Recognition of a bacterial ferredoxin by a nanobody

The target is a ferredoxin, or possibly one domain of it, from the bacterial candidate phyla. Ferredoxins are small iron-sulfur proteins that carry electrons.

Target sequence: MDTEKIKIGKLMIDRNLCIGAASCIAVAPSTFELDPDNKAVLRRKAMPPTSDATARADLEDQGVDDEMLLLAAKSCPTQAIIVYDEEGKQIYP

The binder is a nanobody of 118 residues, numbered sequentially along the chain rather than by an antibody scheme.

Starting sequence: QVQLVESGGGLVQAGGSLRLSCAASGSTFSIFFAGWYRQAPGKERELVAAILIHLDETYYADSVKGRFTISRDNAKNTVYLQMNSLKPEDTAVYYCAAFTLSPKQGYWGQGTQVTVSS

The predicted pose of the binder on its target:
Amino acid sequence: MDTEKIKIGKLMIDRNLCIGAASCIAVAPSTFELDPDNKAVLRRKAMPPTSDATARADLEDQGVDDEMLLLAAKSCPTQAIIVYDEEGKQIYP
Amino acid sequence: QVQLVESGGGLVQAGGSLRLSCAASGSTFSIFFAGWYRQAPGKERELVAAILIHLDETYYADSVKGRFTISRDNAKNTVYLQMNSLKPEDTAVYYCAAFTLSPKQGYWGQGTQVTVSS
């Protein structure tokens, strides 16, 4: 499947599933960081990082493509990063 | 407790090939993600290729698709990057990275220089 056709609308992080493996940060360091509890959070424009559902347009770095964001989510061994399309449909996991 | 040692870098003419190796030693049994990154002078480090071991999937940056192949040899705890049809734009220091679950940690090699002359 050609993953270049996907369009991500929002992401969120399930803090209960996140174990701090940090692979998502290695993949997309301008989008993900670890918080003080060693949980991945989303970096946002002019807002504190969060695990809450965050629209693609509100992410700090608008230059990271959707394929890279999906890779970051897939890199998570506990599937803690949840990806939705522009219509709000969950596309990963 | 994991050490990564890169090898295989060097000087090659455009159109040539190189094979990079990343040998992992120590407590390597829980590696779930491995990848190759590169950083050229004046540029940010970029992910070139990755293996998602837990999903048995690979990733390639658009700039290297069709030319580079990532693979691994479980018996040797080694990840490879086969680089074909090299271009001067591929000139960079190449780093391998591996992430483990036990312990939860990322490891990076010290890098190997690849220089592609025209």

The site on the target spans two neighboring stretches. One runs from a loop bearing Ile19, Gly20, Ala21 and Ala22 into a helix with Ser23, Ala26 and Val27. The other presents helical Glu67, Met68, Leu71, Lys74 and Ser75, followed by Pro77 in a loop. The nanobody meets them with its three variable loops, CDR1 to CDR3, and part of its framework.

All structures and outcomes described here are computed, not measured. Every swap is made in the nanobody, and each mutant is built from and compared with the reference, the best design up to that point.

The first mutant changes lysine 104 to proline in CDR3. The lysine touches the target's Ile19 and donates a hydrogen bond to its backbone. The mutant is predicted to bind better and becomes the reference. Proline gives up the hydrogen bond but rests against both Ile19 and Ala21, while the nanobody's Tyr59 loses touch with the target's Glu67. A compact nonpolar ring probably suits this patch better than a flexible, charged chain, and it may also stiffen the loop.

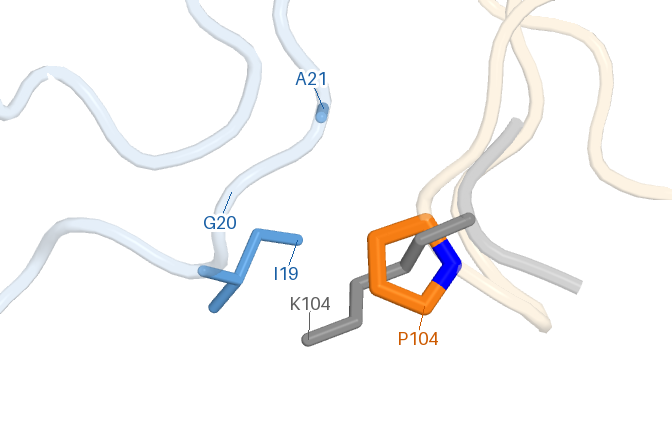
Lysine 104 to proline beside the target's Ile19, Gly20 and Ala21, with the old side chain gray, the new one orange and target residues blue. Here and below, any dashes link polar atoms that lie close in one sampled model; some don't hold up in repeat predictions, and the text doesn't count them.

The next mutant combines histidine 54 to phenylalanine in CDR2 with threonine 100 to isoleucine and serine 102 to tyrosine in CDR3. The histidine hydrogen bonds to the backbone of the target's Lys74 and touches Ser75, while the other two make no lasting contact. Predicted binding is stronger, and all three swaps pass into the reference. Phe54 lies against the target's Pro77, Ile100 and Tyr102 still have no steady partner, and Tyr59 regains the target's Glu67. Aromatic rings pair well with proline, which offers a plausible explanation, but this mutant cannot divide the credit among its swaps.

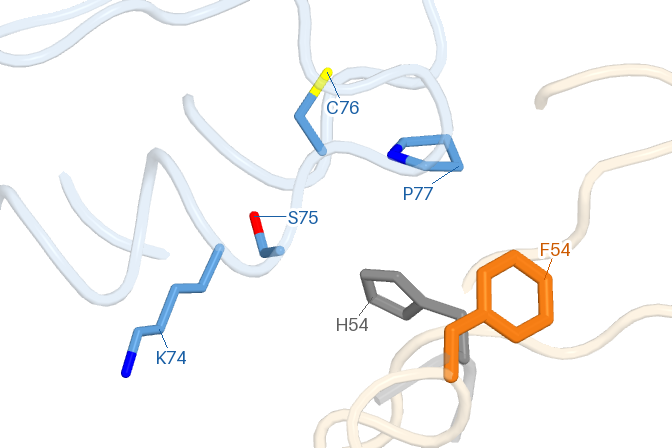
Histidine 54 to phenylalanine, with the target's Lys74, Ser75, Cys76 and Pro77.

In CDR3, a swap of phenylalanine 99 to leucine replaces a ring that covers the target's Ala22, Ser23 and Ala26. Predicted affinity is far lower. Leucine reaches only Ser23, and the nanobody's Pro104 comes away from the target's Ile19. Such small target side chains leave a shallow surface, which a broad ring probably covers better than a shorter, branched chain.

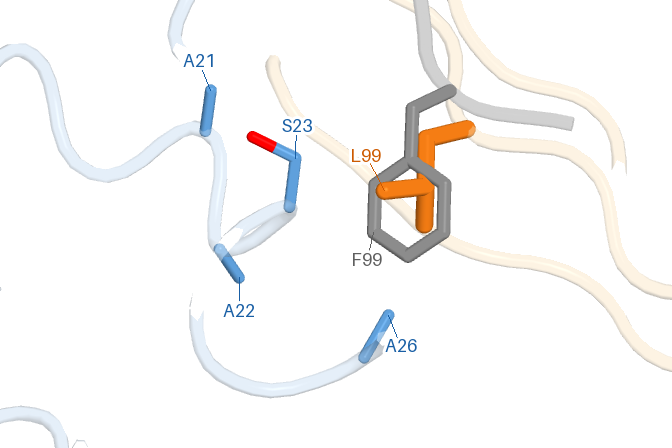
Phenylalanine 99 to leucine, with the target's Ala21, Ala22, Ser23 and Ala26.

Another mutant takes tyrosine 59 to isoleucine in CDR2, where the tyrosine lies along the target's Glu67, Met68 and Leu71. It is predicted to bind worse. Isoleucine keeps Met68 and Leu71 but not Glu67, and the nanobody's Asp62 now sits near the target's Asp65. Shorter reach and repulsion between like charges may contribute, though neither is established as the cause.

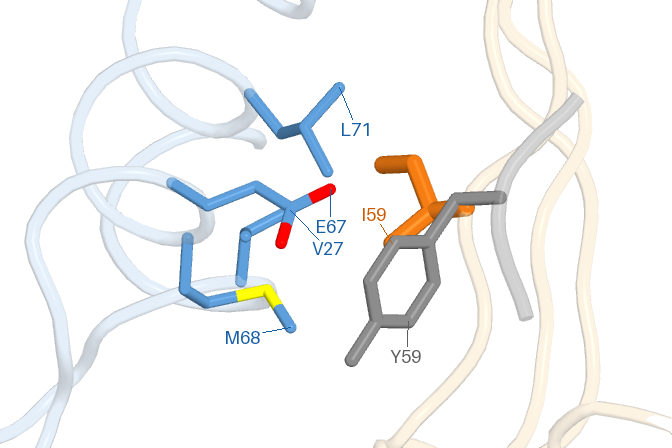
Tyrosine 59 to isoleucine, with the target's Val27, Glu67, Met68 and Leu71.

Leucine 52 to phenylalanine and glutamate 57 to leucine, both in CDR2, are tried with leucine 101 to phenylalanine in CDR3. Leu52 sits against the target's Leu71, Lys74 and Ser75, Glu57 forms a salt bridge with Lys74, and Leu101 touches Pro77. The combination is predicted to be severely damaging, and the nanobody cannot be placed reliably on the target. Crowding by the larger rings and loss of the salt bridge are both possible causes.

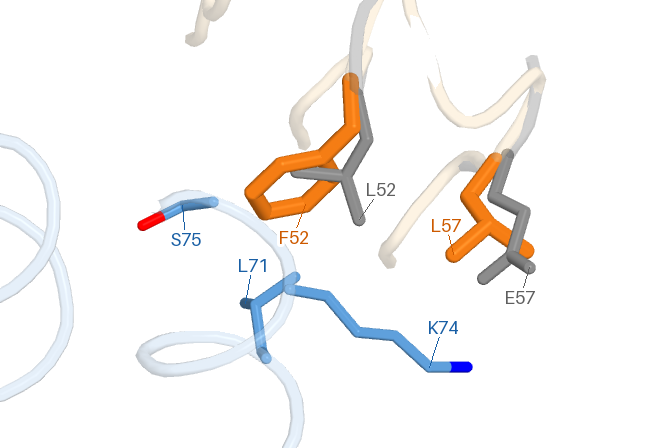
Leucine 52 to phenylalanine and glutamate 57 to leucine, laid onto the reference pose beside the target's Leu71, Lys74 and Ser75.

The swap of tyrosine 59 to threonine returns to the ring that spans the target's Glu67, Met68 and Leu71. Predicted binding is weaker, and only the contact with Leu71 survives. Like isoleucine, threonine branches close to the backbone, a shape that may fit poorly here.

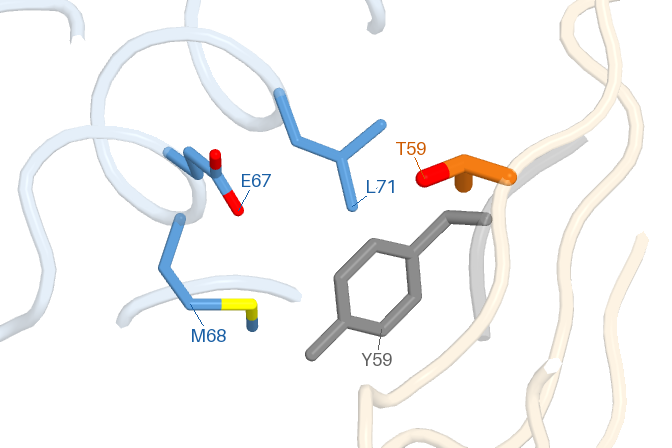
Tyrosine 59 to threonine, with the target's Glu67, Met68 and Leu71.

One mutant alters all three loops, with phenylalanine 32 to tyrosine, phenylalanine 54 to glutamate and phenylalanine 99 to aspartate. Phe32, in CDR1, touches the target's Ala21, Ser23 and Pro77; Phe54 shares Pro77; and Phe99 covers Ala22, Ser23 and Ala26. The mutant is predicted to bind far worse, and its position on the target is uncertain. Burying carboxylates against a largely nonpolar surface is probably costly, although the effect of each swap is unknown.

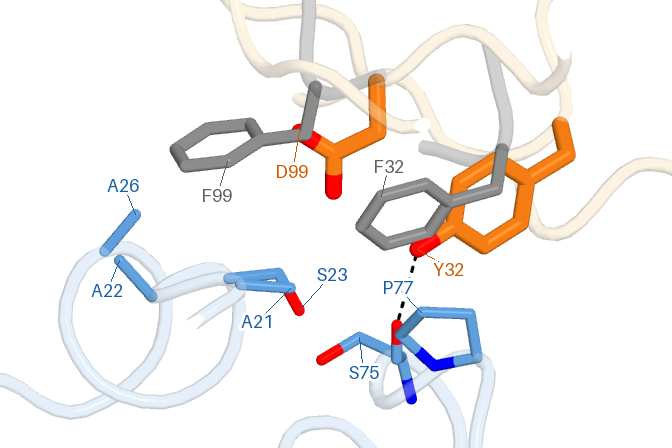
Phenylalanine 32 to tyrosine and phenylalanine 99 to aspartate, with the target's Ala21, Ala22, Ser23, Ala26, Ser75 and Pro77.

A single swap, phenylalanine 99 to serine, again replaces the ring over the target's Ala22, Ser23 and Ala26. Predicted affinity is much lower. Serine only grazes Ala21 and Ser23. Together with the leucine mutant, this suggests that the position needs a large, flat side chain, and that being hydrophobic is not enough.

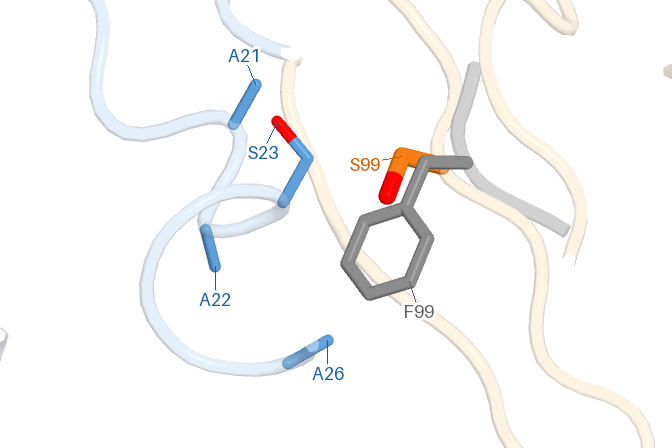
Phenylalanine 99 to serine, with the target's Ala21, Ala22, Ser23 and Ala26.

Changing leucine 101 to valine shortens a CDR3 side chain that leans on the target's Pro77. The swap is predicted to be damaging. Valine still touches Pro77, and the nanobody's Phe32 even adds the target's Ser75, so the contacts do not explain the result. The longer leucine may simply fit more snugly.

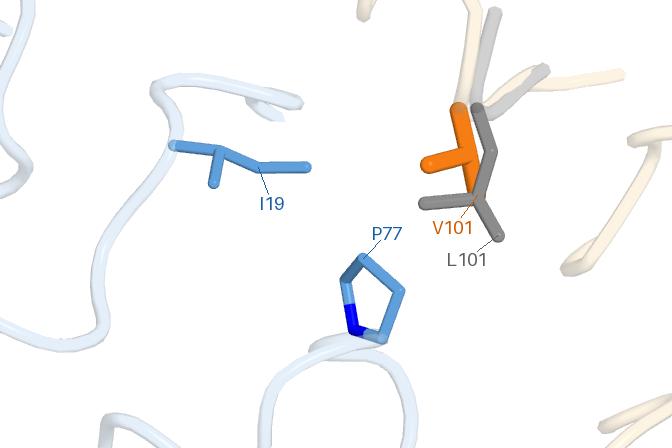
Leucine 101 to valine, with the target's Ile19 and Pro77.

Phenylalanine 32 to leucine comes next, along with tyrosine 59 to threonine and proline 104 to alanine. On the target, Phe32 meets Ala21, Ser23 and Pro77; Tyr59 meets Glu67, Met68 and Leu71; and Pro104 meets Ile19 and Ala21. Predicted binding is far weaker, with no dependable model of the complex. The threonine is already unfavorable alone, and trimming two more side chains probably adds to the loss.

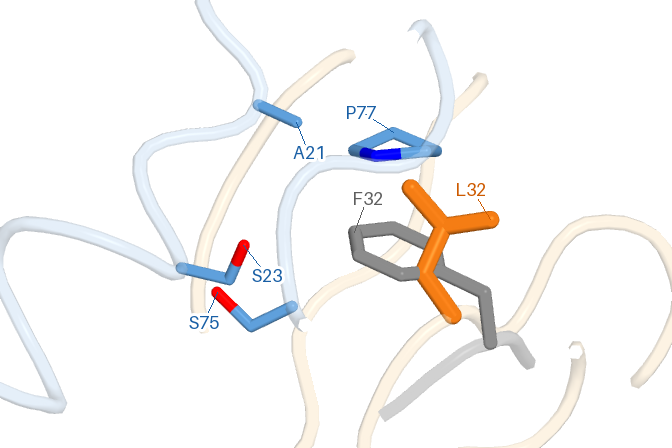
Phenylalanine 32 to leucine, laid onto the reference pose beside the target's Ala21, Ser23, Ser75 and Pro77.

A further mutant carries phenylalanine 32 to asparagine, phenylalanine 33 to glutamine and tyrosine 59 to aspartate. In CDR1, Phe32 touches the target's Ala21, Ser23 and Pro77, and Phe33 touches Ser23, Val27 and Ser75. Tyr59 lies on the target's Glu67, Met68 and Leu71. The mutant is predicted to bind much worse and finds no convincing orientation. Polar groups probably replace the nonpolar surface of the rings poorly, and the aspartate may be repelled by Glu67, but these effects cannot be separated.

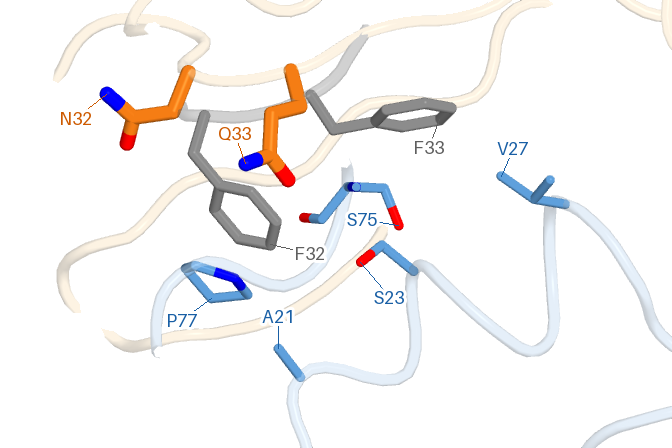
Phenylalanine 32 to asparagine and phenylalanine 33 to glutamine, laid onto the reference pose beside the target's Ala21, Ser23, Val27, Ser75 and Pro77.

The swap of phenylalanine 54 to serine replaces the CDR2 ring that rests on the target's Pro77. Predicted affinity is lower, and serine makes no persistent contact. Because this swap stands alone, it supports the idea that Phe54 contributes in its own right, probably by covering the proline.

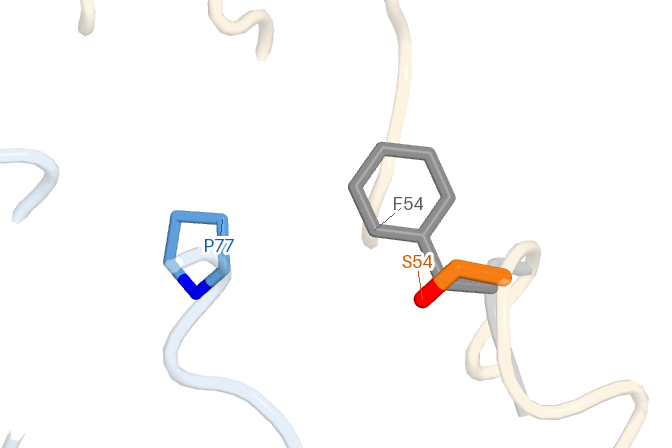
Phenylalanine 54 to serine, with the target's Pro77.

With tyrosine 59 to glycine, the side chain along the target's Glu67, Met68 and Leu71 is removed altogether. The swap is predicted to be tolerated, with about the same outcome as the reference, which is retained. Glycine only brushes Leu71, but the nanobody's Leu47 now meets the target's Val27, and its Glu57 lies more closely against Lys74. The nanobody's Asp62 again nears the target's Asp65. Neither that charge pair nor the lost tyrosine contacts can therefore fully explain the isoleucine and threonine results. Glycine may let its neighbors settle and compensate in a way that branched residues do not.

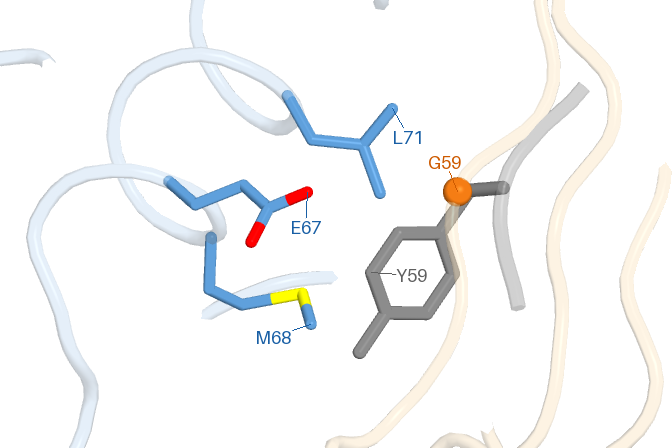
Tyrosine 59 to glycine, with the target's Glu67, Met68 and Leu71.

Phenylalanine 54 to tyrosine, leucine 101 to alanine and proline 104 to glutamate are made together. Phe54 and Leu101 both touch the target's Pro77, and Pro104 touches Ile19 and Ala21. Predicted binding is much weaker. Tyr54 has no steady contact, although Ala101 keeps Pro77 and Glu104 lies along Ile19, Gly20 and Ala21. The nanobody's Phe32 trades the target's Ala21 for Ser75, and its Asp62 approaches the target's Asp65. Thinner cover over Pro77 and a charge on the nonpolar loop may both be responsible.

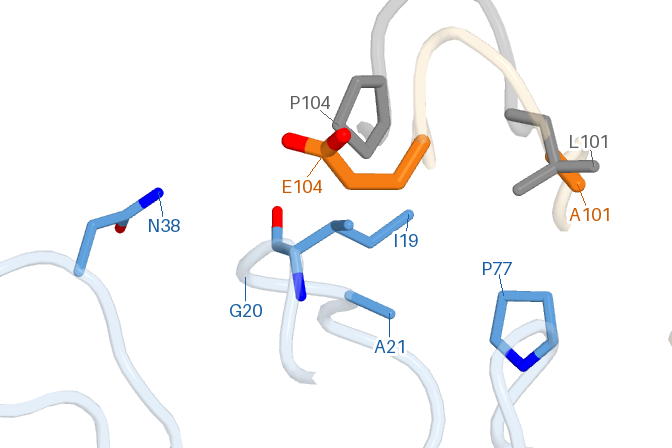
Proline 104 to glutamate and leucine 101 to alanine, with the target's Ile19, Gly20, Ala21, Asn38 and Pro77.

A swap of proline 104 to tyrosine puts a larger ring where the proline meets the target's Ile19 and Ala21. The mutant is predicted to bind worse. Tyrosine keeps only Ile19, and elsewhere the nanobody's Phe32 loses the target's Ala21 and its Leu101 loses Pro77. The added bulk, or the loss of proline's backbone constraint, appears to unsettle neighboring contacts.

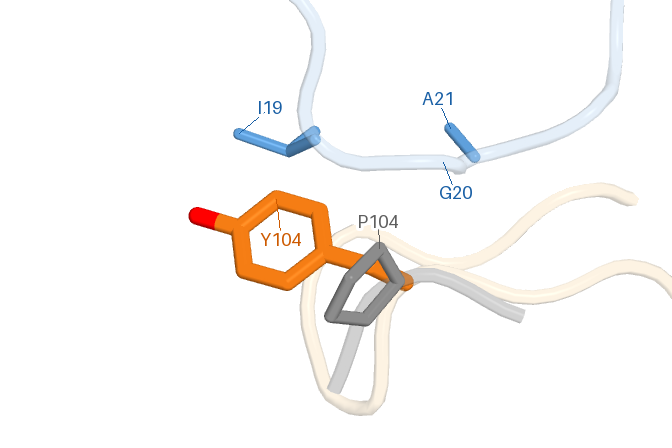
Proline 104 to tyrosine, with the target's Ile19, Gly20 and Ala21.

Changing leucine 52 to alanine shortens the CDR2 side chain set among the target's Leu71, Lys74 and Ser75. Predicted affinity is lower. Alanine retains just a glancing contact with Lys74. The nanobody's Phe32, Phe33 and Leu55 pick up the target's Ser75, Leu71 and Tyr92, respectively, but apparently do not make up for the space that leucine filled.

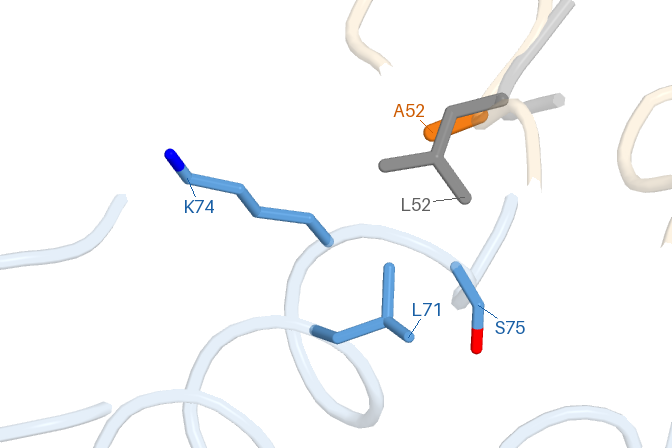
Leucine 52 to alanine, with the target's Leu71, Lys74 and Ser75.

The swap of phenylalanine 54 to leucine sets an aliphatic chain in place of the ring on the target's Pro77. Predicted binding is weaker, even though leucine keeps the contact. Taken with the serine mutant, this suggests that a flat aromatic face suits the proline better than a smaller side chain, polar or not.

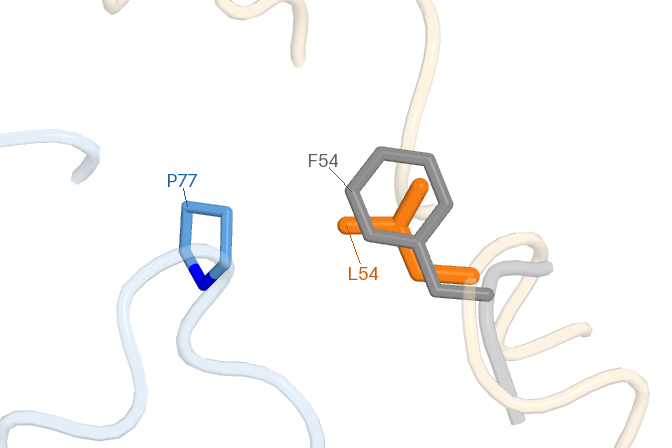
Phenylalanine 54 to leucine, with the target's Pro77.

The best design overall is thus the second mutant, which carries lysine 104 to proline, histidine 54 to phenylalanine, threonine 100 to isoleucine and serine 102 to tyrosine. It is predicted to bind far better than the starting nanobody, with moderate confidence in the modelled interface.

Final sequence: QVQLVESGGGLVQAGGSLRLSCAASGSTFSIFFAGWYRQAPGKERELVAAILIFLDETYYADSVKGRFTISRDNAKNTVYLQMNSLKPEDTAVYYCAAFILYPPQGYWGQGTQVTVSS

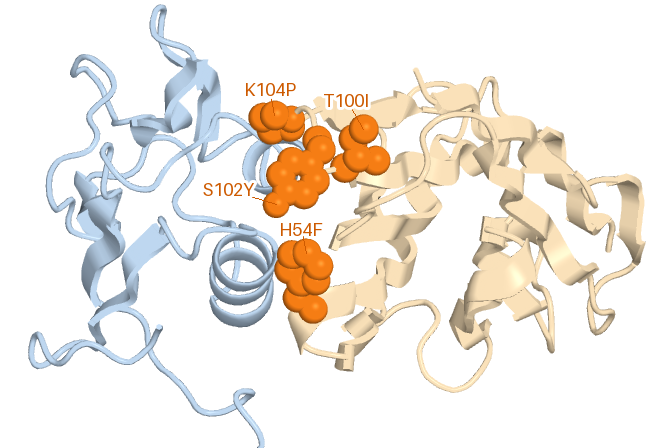
The final complex, with the target pale blue, the nanobody pale orange and the side chains that differ from the start shown as orange spheres.

Against this ferredoxin, the predictions favor close nonpolar cover of a surface rich in small residues. The clearest need is phenylalanine at nanobody position 99, over the target's Ala22, Ser23 and Ala26. The target's Pro77 is best served by phenylalanine at 54 and leucine at 101, its Ile19 and Ala21 by proline at 104, and its Leu71, Lys74 and Ser75 by leucine at 52. The nanobody's Phe32 and Phe33 lie between the two target stretches and seem worth keeping, though they are changed only in combinations. Position 59 accepts tyrosine or glycine.

The modelled polar contacts, none tested alone, include salt bridges from the nanobody's Glu57 and Lys65 to the target's Lys74 and Glu67, and a hydrogen bond from its Tyr37 to the backbone of the target's Ala26. The predictions argue against smaller side chains at nanobody positions 52, 54, 99 and 101, isoleucine or threonine at 59, a bulky ring at 104, and replacing several of the aromatic residues with polar or charged ones.